# Design review: a minibinder against a bacterial Fido domain-containing protein

The binder covered a mostly helical surface of a bacterial Fido domain-containing protein, where leucine, valine, methionine and alanine formed a nonpolar strip bordered by charged side chains. All structures and binding outcomes here came from computation, and none from experiment.

Target sequence: MADLITRYSRAFHWLQRYDDGQLEAPAGQPGGHLPSEAEAMSALGELKRVLIERGEATNLFASVRGTGLGAIFGNLDQSVFGEPAYPSVESKAAHLLYFVVKNHPFVDGNKRSGAFLFVDFLQRNEHLLNEAGEPIINEAGLTALTLLVAESDPKQKEVLIRLIMCMLGRG

Starting binder: EEEEESEDFKEELKKFVKELQEYFKVMEKELKKKSESEEEYYEMKKRFKKLRKTFKRIVKRLAEELDEL

Computed backbone of the complex, before any changes:
Amino acid sequence: MADLITRYSRAFHWLQRYDDGQLEAPAGQPGGHLPSEAEAMSALGELKRVLIERGEATNLFASVRGTGLGAIFGNLDQSVFGEPAYPSVESKAAHLLYFVVKNHPFVDGNKRSGAFLFVDFLQRNEHLLNEAGEPIINEAGLTALTLLVAESDPKQKEVLIRLIMCMLGRG
Amino acid sequence: EEEEESEDFKEELKKFVKELQEYFKVMEKELKKKSESEEEYYEMKKRFKKLRKTFKRIVKRLAEELDEL
Repeated sequence: MADLITRYSRAFHWLQRYDDGQLEAPAGQPGGHLPSEAEAMSALGELKRVLIERGEATNLFASVRGTGLGAIFGNLDQSVFGEPAYPSVESKAAHLLYFVVKNHPFVDGNKRSGAFLFVDFLQRNEHLLNEAGEPIINEAGLTALTLLVAESDPKQKEVLIRLIMCMLGRG
Repeated sequence: EEEEESEDFKEELKKFVKELQEYFKVMEKELKKKSESEEEYYEMKKRFKKLRKTFKRIVKRLAEELDEL
């Protein structure tokens, strides 16, 4: 009996939240500290170096294009009518992944850069590990989620963001 | 060695797929309960269904590429 309760505790938690009328992700961790564009590019530079050494990227990887990453960070940090447009760690993380993957701020490596910045942001905000100390998303999951964002129709943005936020809100 | 890493990735993928599929089901049920109109419900349900189909296609493709290693 206790093993069933422990084994399925995540499902029961989720069902309770939905029964309590929380259709969206939980309110989440307020705020969320975005790195500066320079800090984000420094982190991507380290990834780039490693990938090039492994033969998995060229110098075009994470090279900023046009409006670039700064426009995305500016958008995430904006307020509308005095309220943050993206008020929580979960909201910022989900939209960061979405915007990088969809808006293509880089010449090459947008999916990998988006996935990296997503987990880097979660780590900076102490949100990469769940209450059990396990990663909130495994490597295969990050891959599949990133591809889901990339392949999604723009009309599915709202439901996709909610899905990602619900996944991140479990804690 | 490479086959062992591929099998570990597959197992992680299966775990994630199961969790995400449950999230899809719960969110779809909540949408039915929370929609303000029948039109809103069907439109959002269609968006969820399309997203779910896309996810299944991605998982299938990933599994096929792992089998080719």

The binder had 69 residues and two helices. The first ran from target Asn138 past Met167 to Arg162, and the second lay across target Val159, Leu148 and Leu147. A script chose the swaps, and each design was built on and compared with the best so far, called the reference.

## The Arg162 edge and the second helix

The first design made E22P/K34D in the first helix. Binder Glu22 had no lasting target contact, and Lys34 only grazed target Gly21 and Leu23. The modelled interface improved, and this became the reference. Asp34 formed a salt bridge with target Arg162, while binder Met27 and Leu31 reached target Val159. Placing an acid beside the arginine plausibly helped, but neither swap was tested alone.

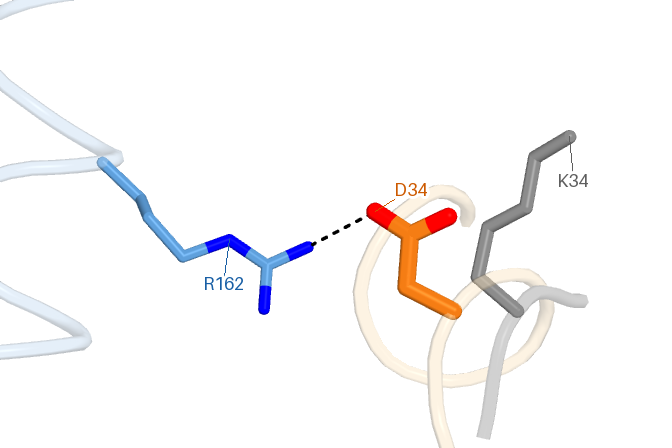
K34D beside target Arg162, with the old side chain gray, the new one orange and target residues blue. Here and below, any dashes link polar atoms that lie close in one sampled model; the discussion ignores those that don't recur across predictions.

L62A shortened a second-helix leucine that rested on target Ala144 and Leu147. Predicted binding was far weaker, and the binder could not be placed reliably. Alanine probably could not reach far enough to cover this nonpolar patch.

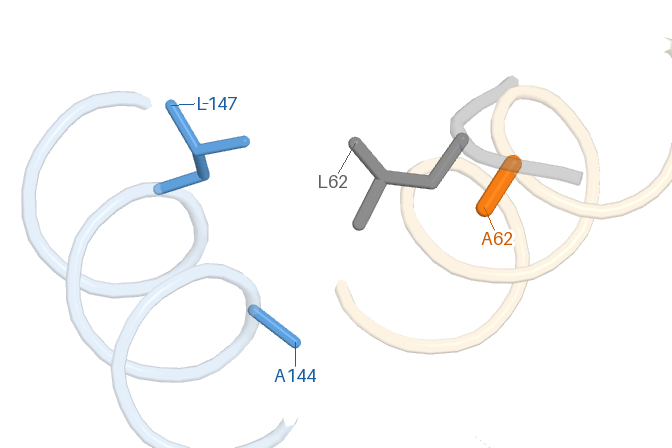
L62A with target Ala144 and Leu147.

L51K replaced a leucine nestled among target Leu148, Gln156, Val159 and Leu160. The calculation strongly disfavored it and gave no dependable pose. The likely cost was burying a charge among mostly hydrocarbon side chains.

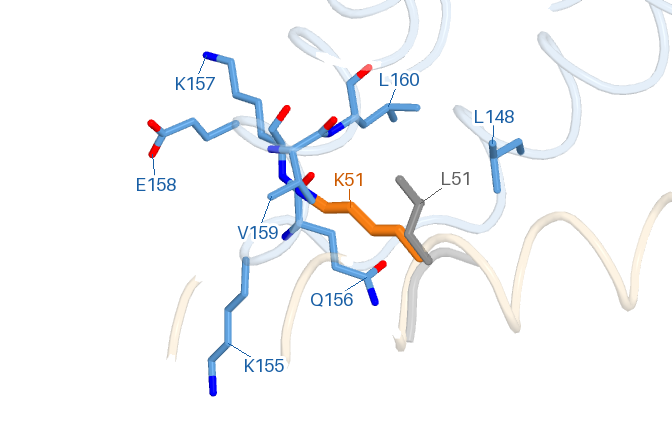
L51K among target Leu148, Gln156, Val159 and Leu160.

## Around target Asn138 and Leu148

E12Q/T54P altered both helices. Binder Glu12 had hydrogen-bonded to target Asn138 and the backbone of Ala140, close to the like charge of Glu139, while binder Thr54 touched target Leu148. The modelled interface deteriorated sharply, leaving no trustworthy arrangement. Proline lacks the backbone hydrogen that a helix relies on, which made it a suspect, though this design could not separate the swaps.

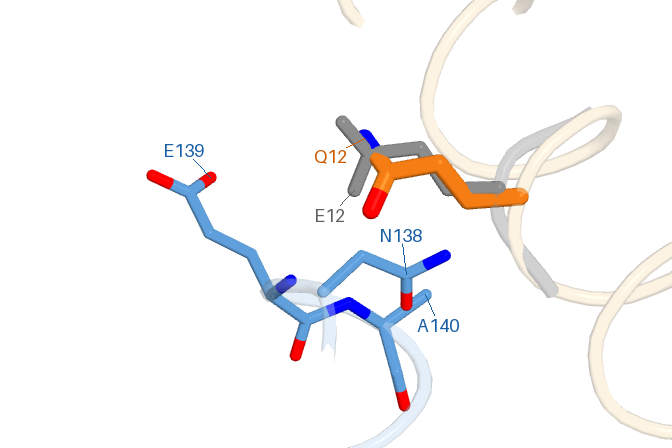
E12Q with target Asn138, Glu139 and Ala140.

V17A trimmed a first-helix residue that had no persistent contact with the target. Predicted binding was weaker. Ala17 made no such contact either, and binder Leu31 lost its hold on target Val159. Valine may have supported the binder's own fold, but the contacts did not establish a cause.

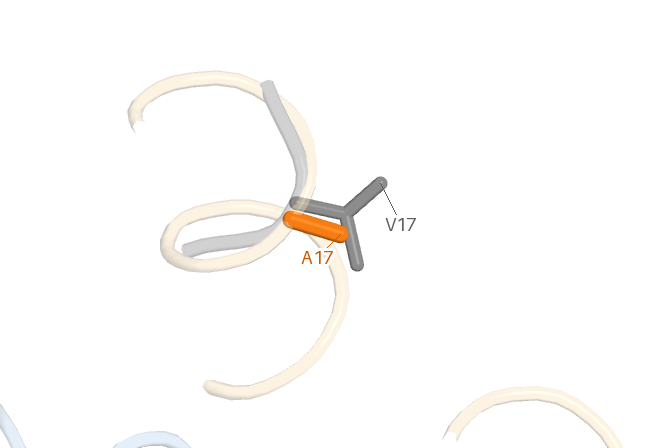
V17A, with no target residue near enough to draw.

In F55W/R61E, binder Phe55 had lain against target Leu148, and binder Arg61 had formed a salt bridge with target Glu151. The pair was predicted to be harmless, and the reference stayed. Trp55 touched target Ala144 as well as Leu148, whereas Glu61 faced the like charge of target Glu151. Extra packing may have offset repulsion, or both effects may have been small.

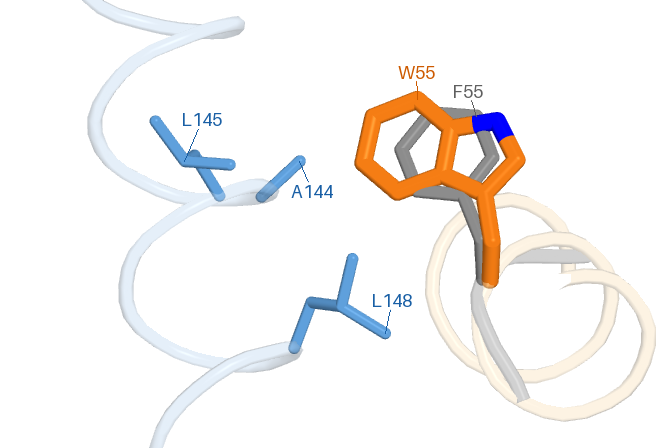
F55W with target Ala144, Leu145 and Leu148.

E12I returned to the glutamate that hydrogen-bonded to target Asn138 and Ala140. It was predicted to be very harmful, and no convincing pose emerged. An isoleucine side chain cannot form hydrogen bonds, so it probably left the target's exposed backbone without a partner.

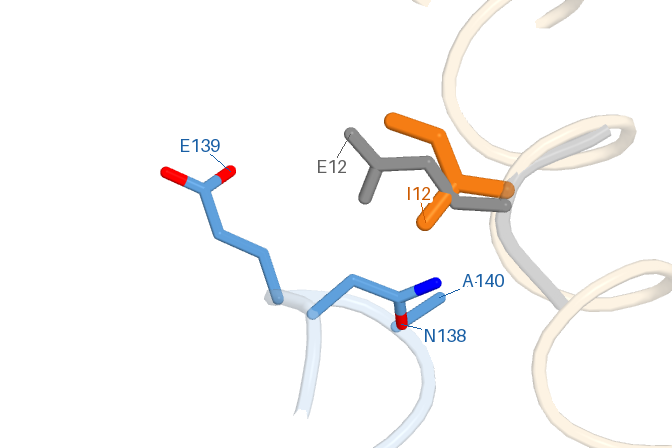
E12I beside target Asn138, Glu139 and Ala140.

E12Q alone replaced the same glutamate, next to target Glu139, with its neutral amide. Predicted binding was stronger, and the swap was carried forward. Gln12 kept the contacts with target Asn138 and hydrogen-bonded to the backbones of both Glu139 and Ala140. It seemed to preserve polarity while removing repulsion. This result also pointed to T54P as the source of the earlier loss.

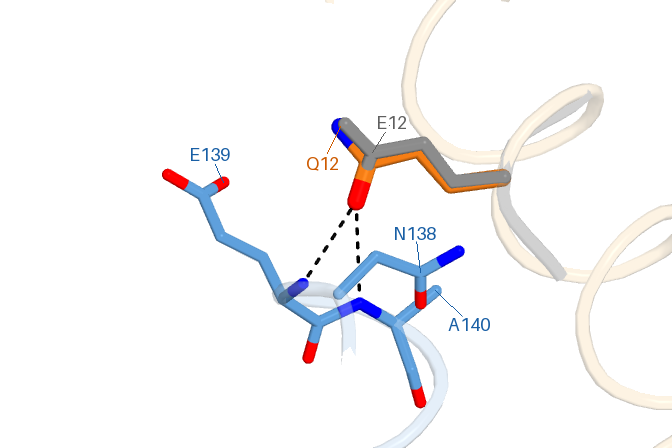
E12Q beside target Asn138, Glu139 and Ala140.

## The nonpolar strip and its margins

F9P/L51F changed binder Phe9, which covered target Ala140 and Thr143, and binder Leu51, in its pocket by target Leu148, Val159 and Leu160. The calculation heavily disfavored the pair and could not settle on a placement. Proline may have disturbed the first helix, or phenylalanine may have crowded the pocket, but neither could be blamed individually.

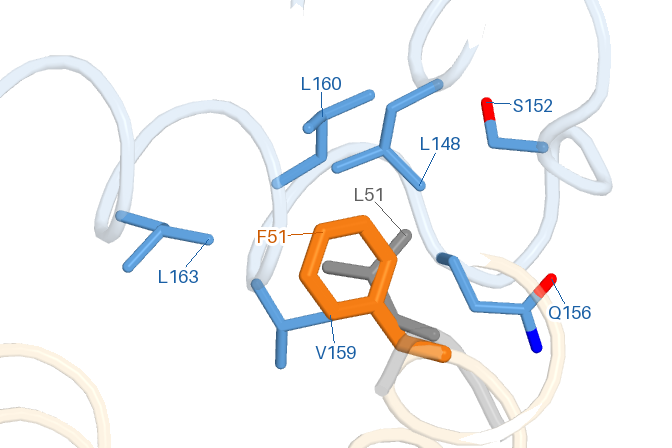
L51F among target Leu148, Gln156, Val159, Leu160 and Leu163.

F55Y/R61K revisited the ring on target Leu148 and the arginine paired with target Glu151. Predicted binding was about the same, so neither swap was kept. Tyr55 still met target Leu148, while Lys61 had no steady partner and binder Phe24 lost contact with target Leu163. Together with F55W/R61E, this suggested that position 55 accepted various rings and that the salt bridge was dispensable.

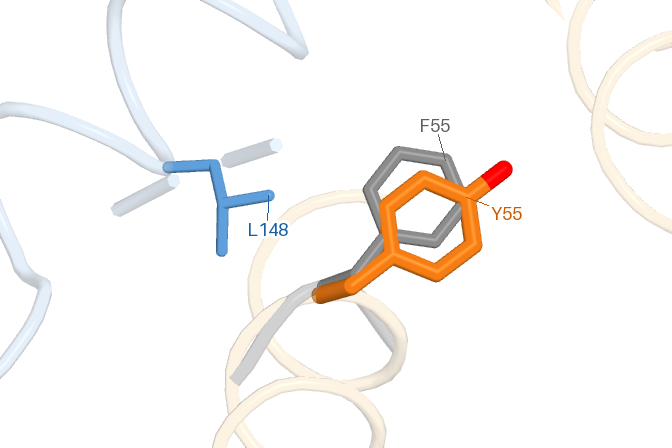
F55Y against target Leu148.

I58V removed a methyl group from a residue touching target Leu147, Leu148 and Glu151. The modelled interface held level, and the reference was unchanged. Val58 met target Ala144 and Leu147, apparently trading one nonpolar contact for another.

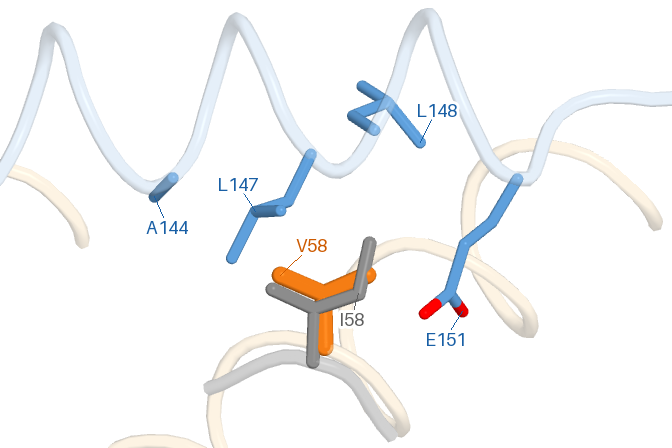
I58V with target Ala144, Leu147, Leu148 and Glu151.

E11R reversed the charge of a first-helix residue with no regular target partner. It was predicted to be harmless but was not adopted. Arg11 found no partner either, which probably explained the indifference.

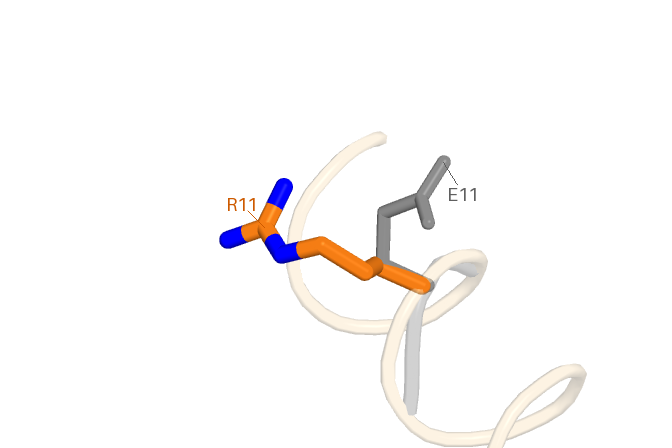
E11R, with no target residue within drawing distance.

K50R replaced a second-helix lysine that only brushed target Gln156. Predicted binding hardly moved, and lysine stayed. Arg50 made the same glancing contact, consistent with a peripheral role.

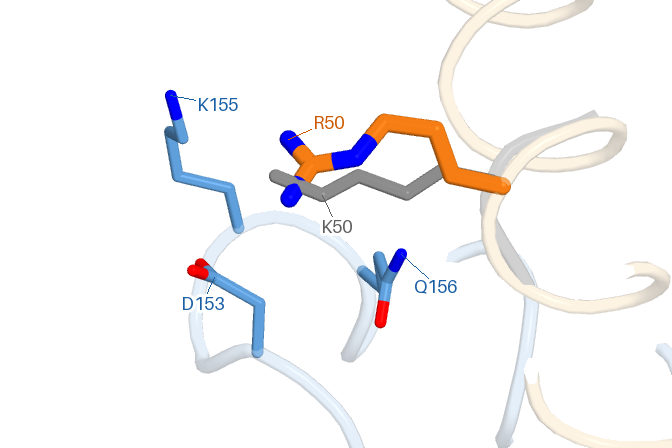
K50R near target Asp153, Lys155 and Gln156.

## The first helix over target Met167

F16H changed a ring that sat against target Ile137, Gly141, Ala144 and Met167. The modelled interface deteriorated greatly, with no credible pose. The small glycine and alanine probably left a hollow suited to a large nonpolar ring, which the smaller, more polar histidine filled poorly.

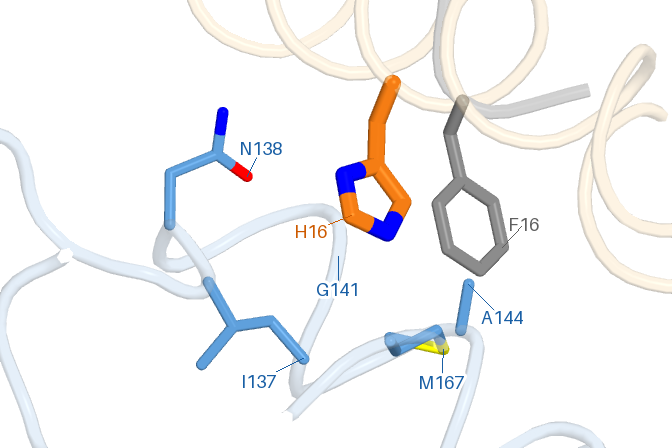
F16H with target Ile137, Gly141, Ala144 and Met167.

Y23T replaced a tyrosine that hydrogen-bonded to target Arg10 and leaned on Trp14, Cys166 and Met167. The swap was predicted to be helpful and entered the reference. Thr23 kept only target Cys166 and Met167, but elsewhere binder Phe9 reached target Ile5, and binder Leu62 and Glu65 reached target Met1. The smaller side chain may have let the binder settle toward the target's amino terminus.

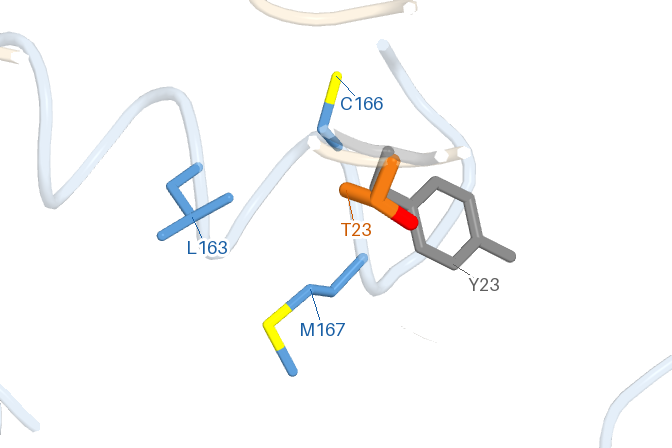
Y23T with target Leu163, Cys166 and Met167.

## From target Thr143 to Leu163

F9Y added a hydroxyl to the ring now touching target Ile5, Glu139, Ala140 and Thr143. The calculation had no clear preference, and phenylalanine remained. Tyr9 hydrogen-bonded to target Thr143 and kept the other contacts. The new bond may only have repaid the cost of taking the hydroxyl out of water.

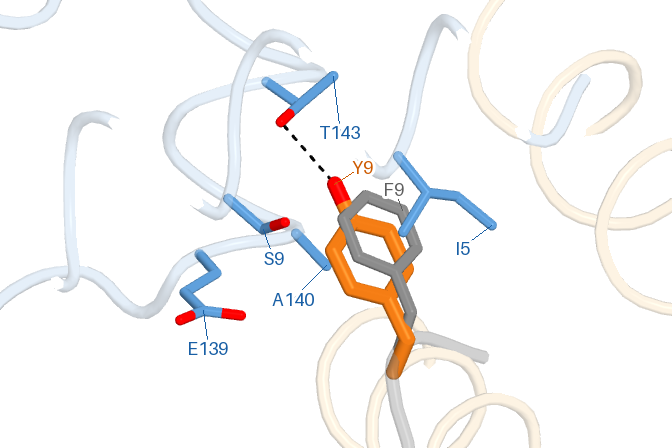
F9Y among target Ile5, Glu139, Ala140 and Thr143.

E30I/I58V changed binder Glu30, which skimmed target Arg162, and binder Ile58, still on target Leu147, Leu148 and Glu151. Predicted binding was essentially unchanged, and the reference stood. Ile30 touched target Glu24 and Ala25, and Val58 again met target Ala144 and Leu147. Losses elsewhere, including the contact of binder Thr23 with target Met167, may have balanced the gains.

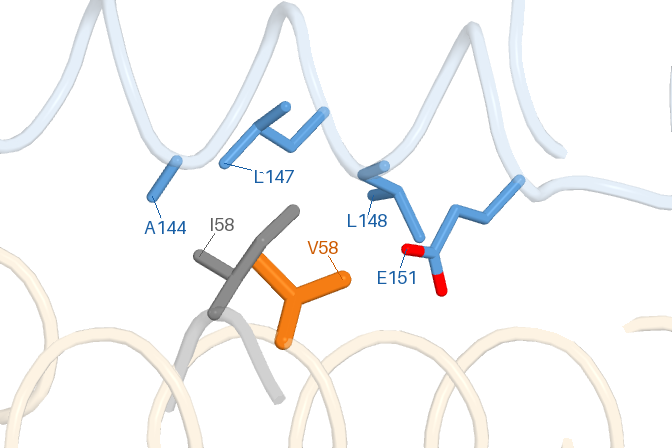
I58V beside target Ala144, Leu147, Leu148 and Glu151.

F24L replaced a ring resting on target Leu163. The calculation disfavored it. Leu24 scarcely reached that residue, and binder Phe9 and Leu62 lost their respective contacts with target Ile5 and Met1. The ring's reach probably helped to seat the whole binder.

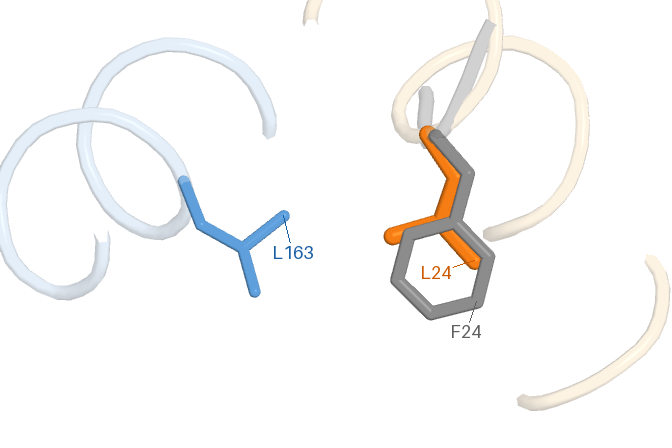
F24L next to target Leu163.

## The whole interface

The best design carried E12Q/E22P/Y23T/K34D. Its interface was modelled with confidence, and its predicted binding was far stronger than that of the starting binder.

Final binder: EEEEESEDFKEQLKKFVKELQPTFKVMEKELKKDSESEEEYYEMKKRFKKLRKTFKRIVKRLAEELDEL

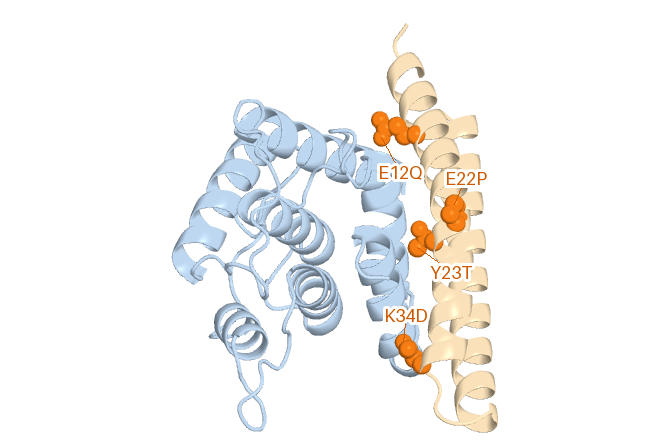
The final complex, with the target pale blue, the binder pale orange and the side chains of E12Q/E22P/Y23T/K34D as orange spheres.

The predictions favored a nonpolar core shared between the binder's helices. Its clearest supports were Phe16 over target Ile137, Gly141 and Met167, Leu51 among target Leu148, Val159 and Leu160, and Leu62 on target Ala144 and Leu147. Binder Phe24 added a ring long enough to reach target Leu163.

Around that core, they favored a neutral hydrogen-bonding side chain at binder position 12, facing the backbone of target Glu139 and Ala140, and threonine over bulky tyrosine at 23. An acid at 34, opposite target Arg162, was favored too, though tested only together with Pro22. Binder positions 11, 30, 50, 55, 58 and 61 tolerated the swaps tried, and position 9 accepted tyrosine.

The calculations argued against charge or polarity in the core, smaller side chains at binder positions 17, 24 and 62, and a nonpolar residue at 12. With less certainty, they also argued against proline at the contacting helical positions 9 and 54.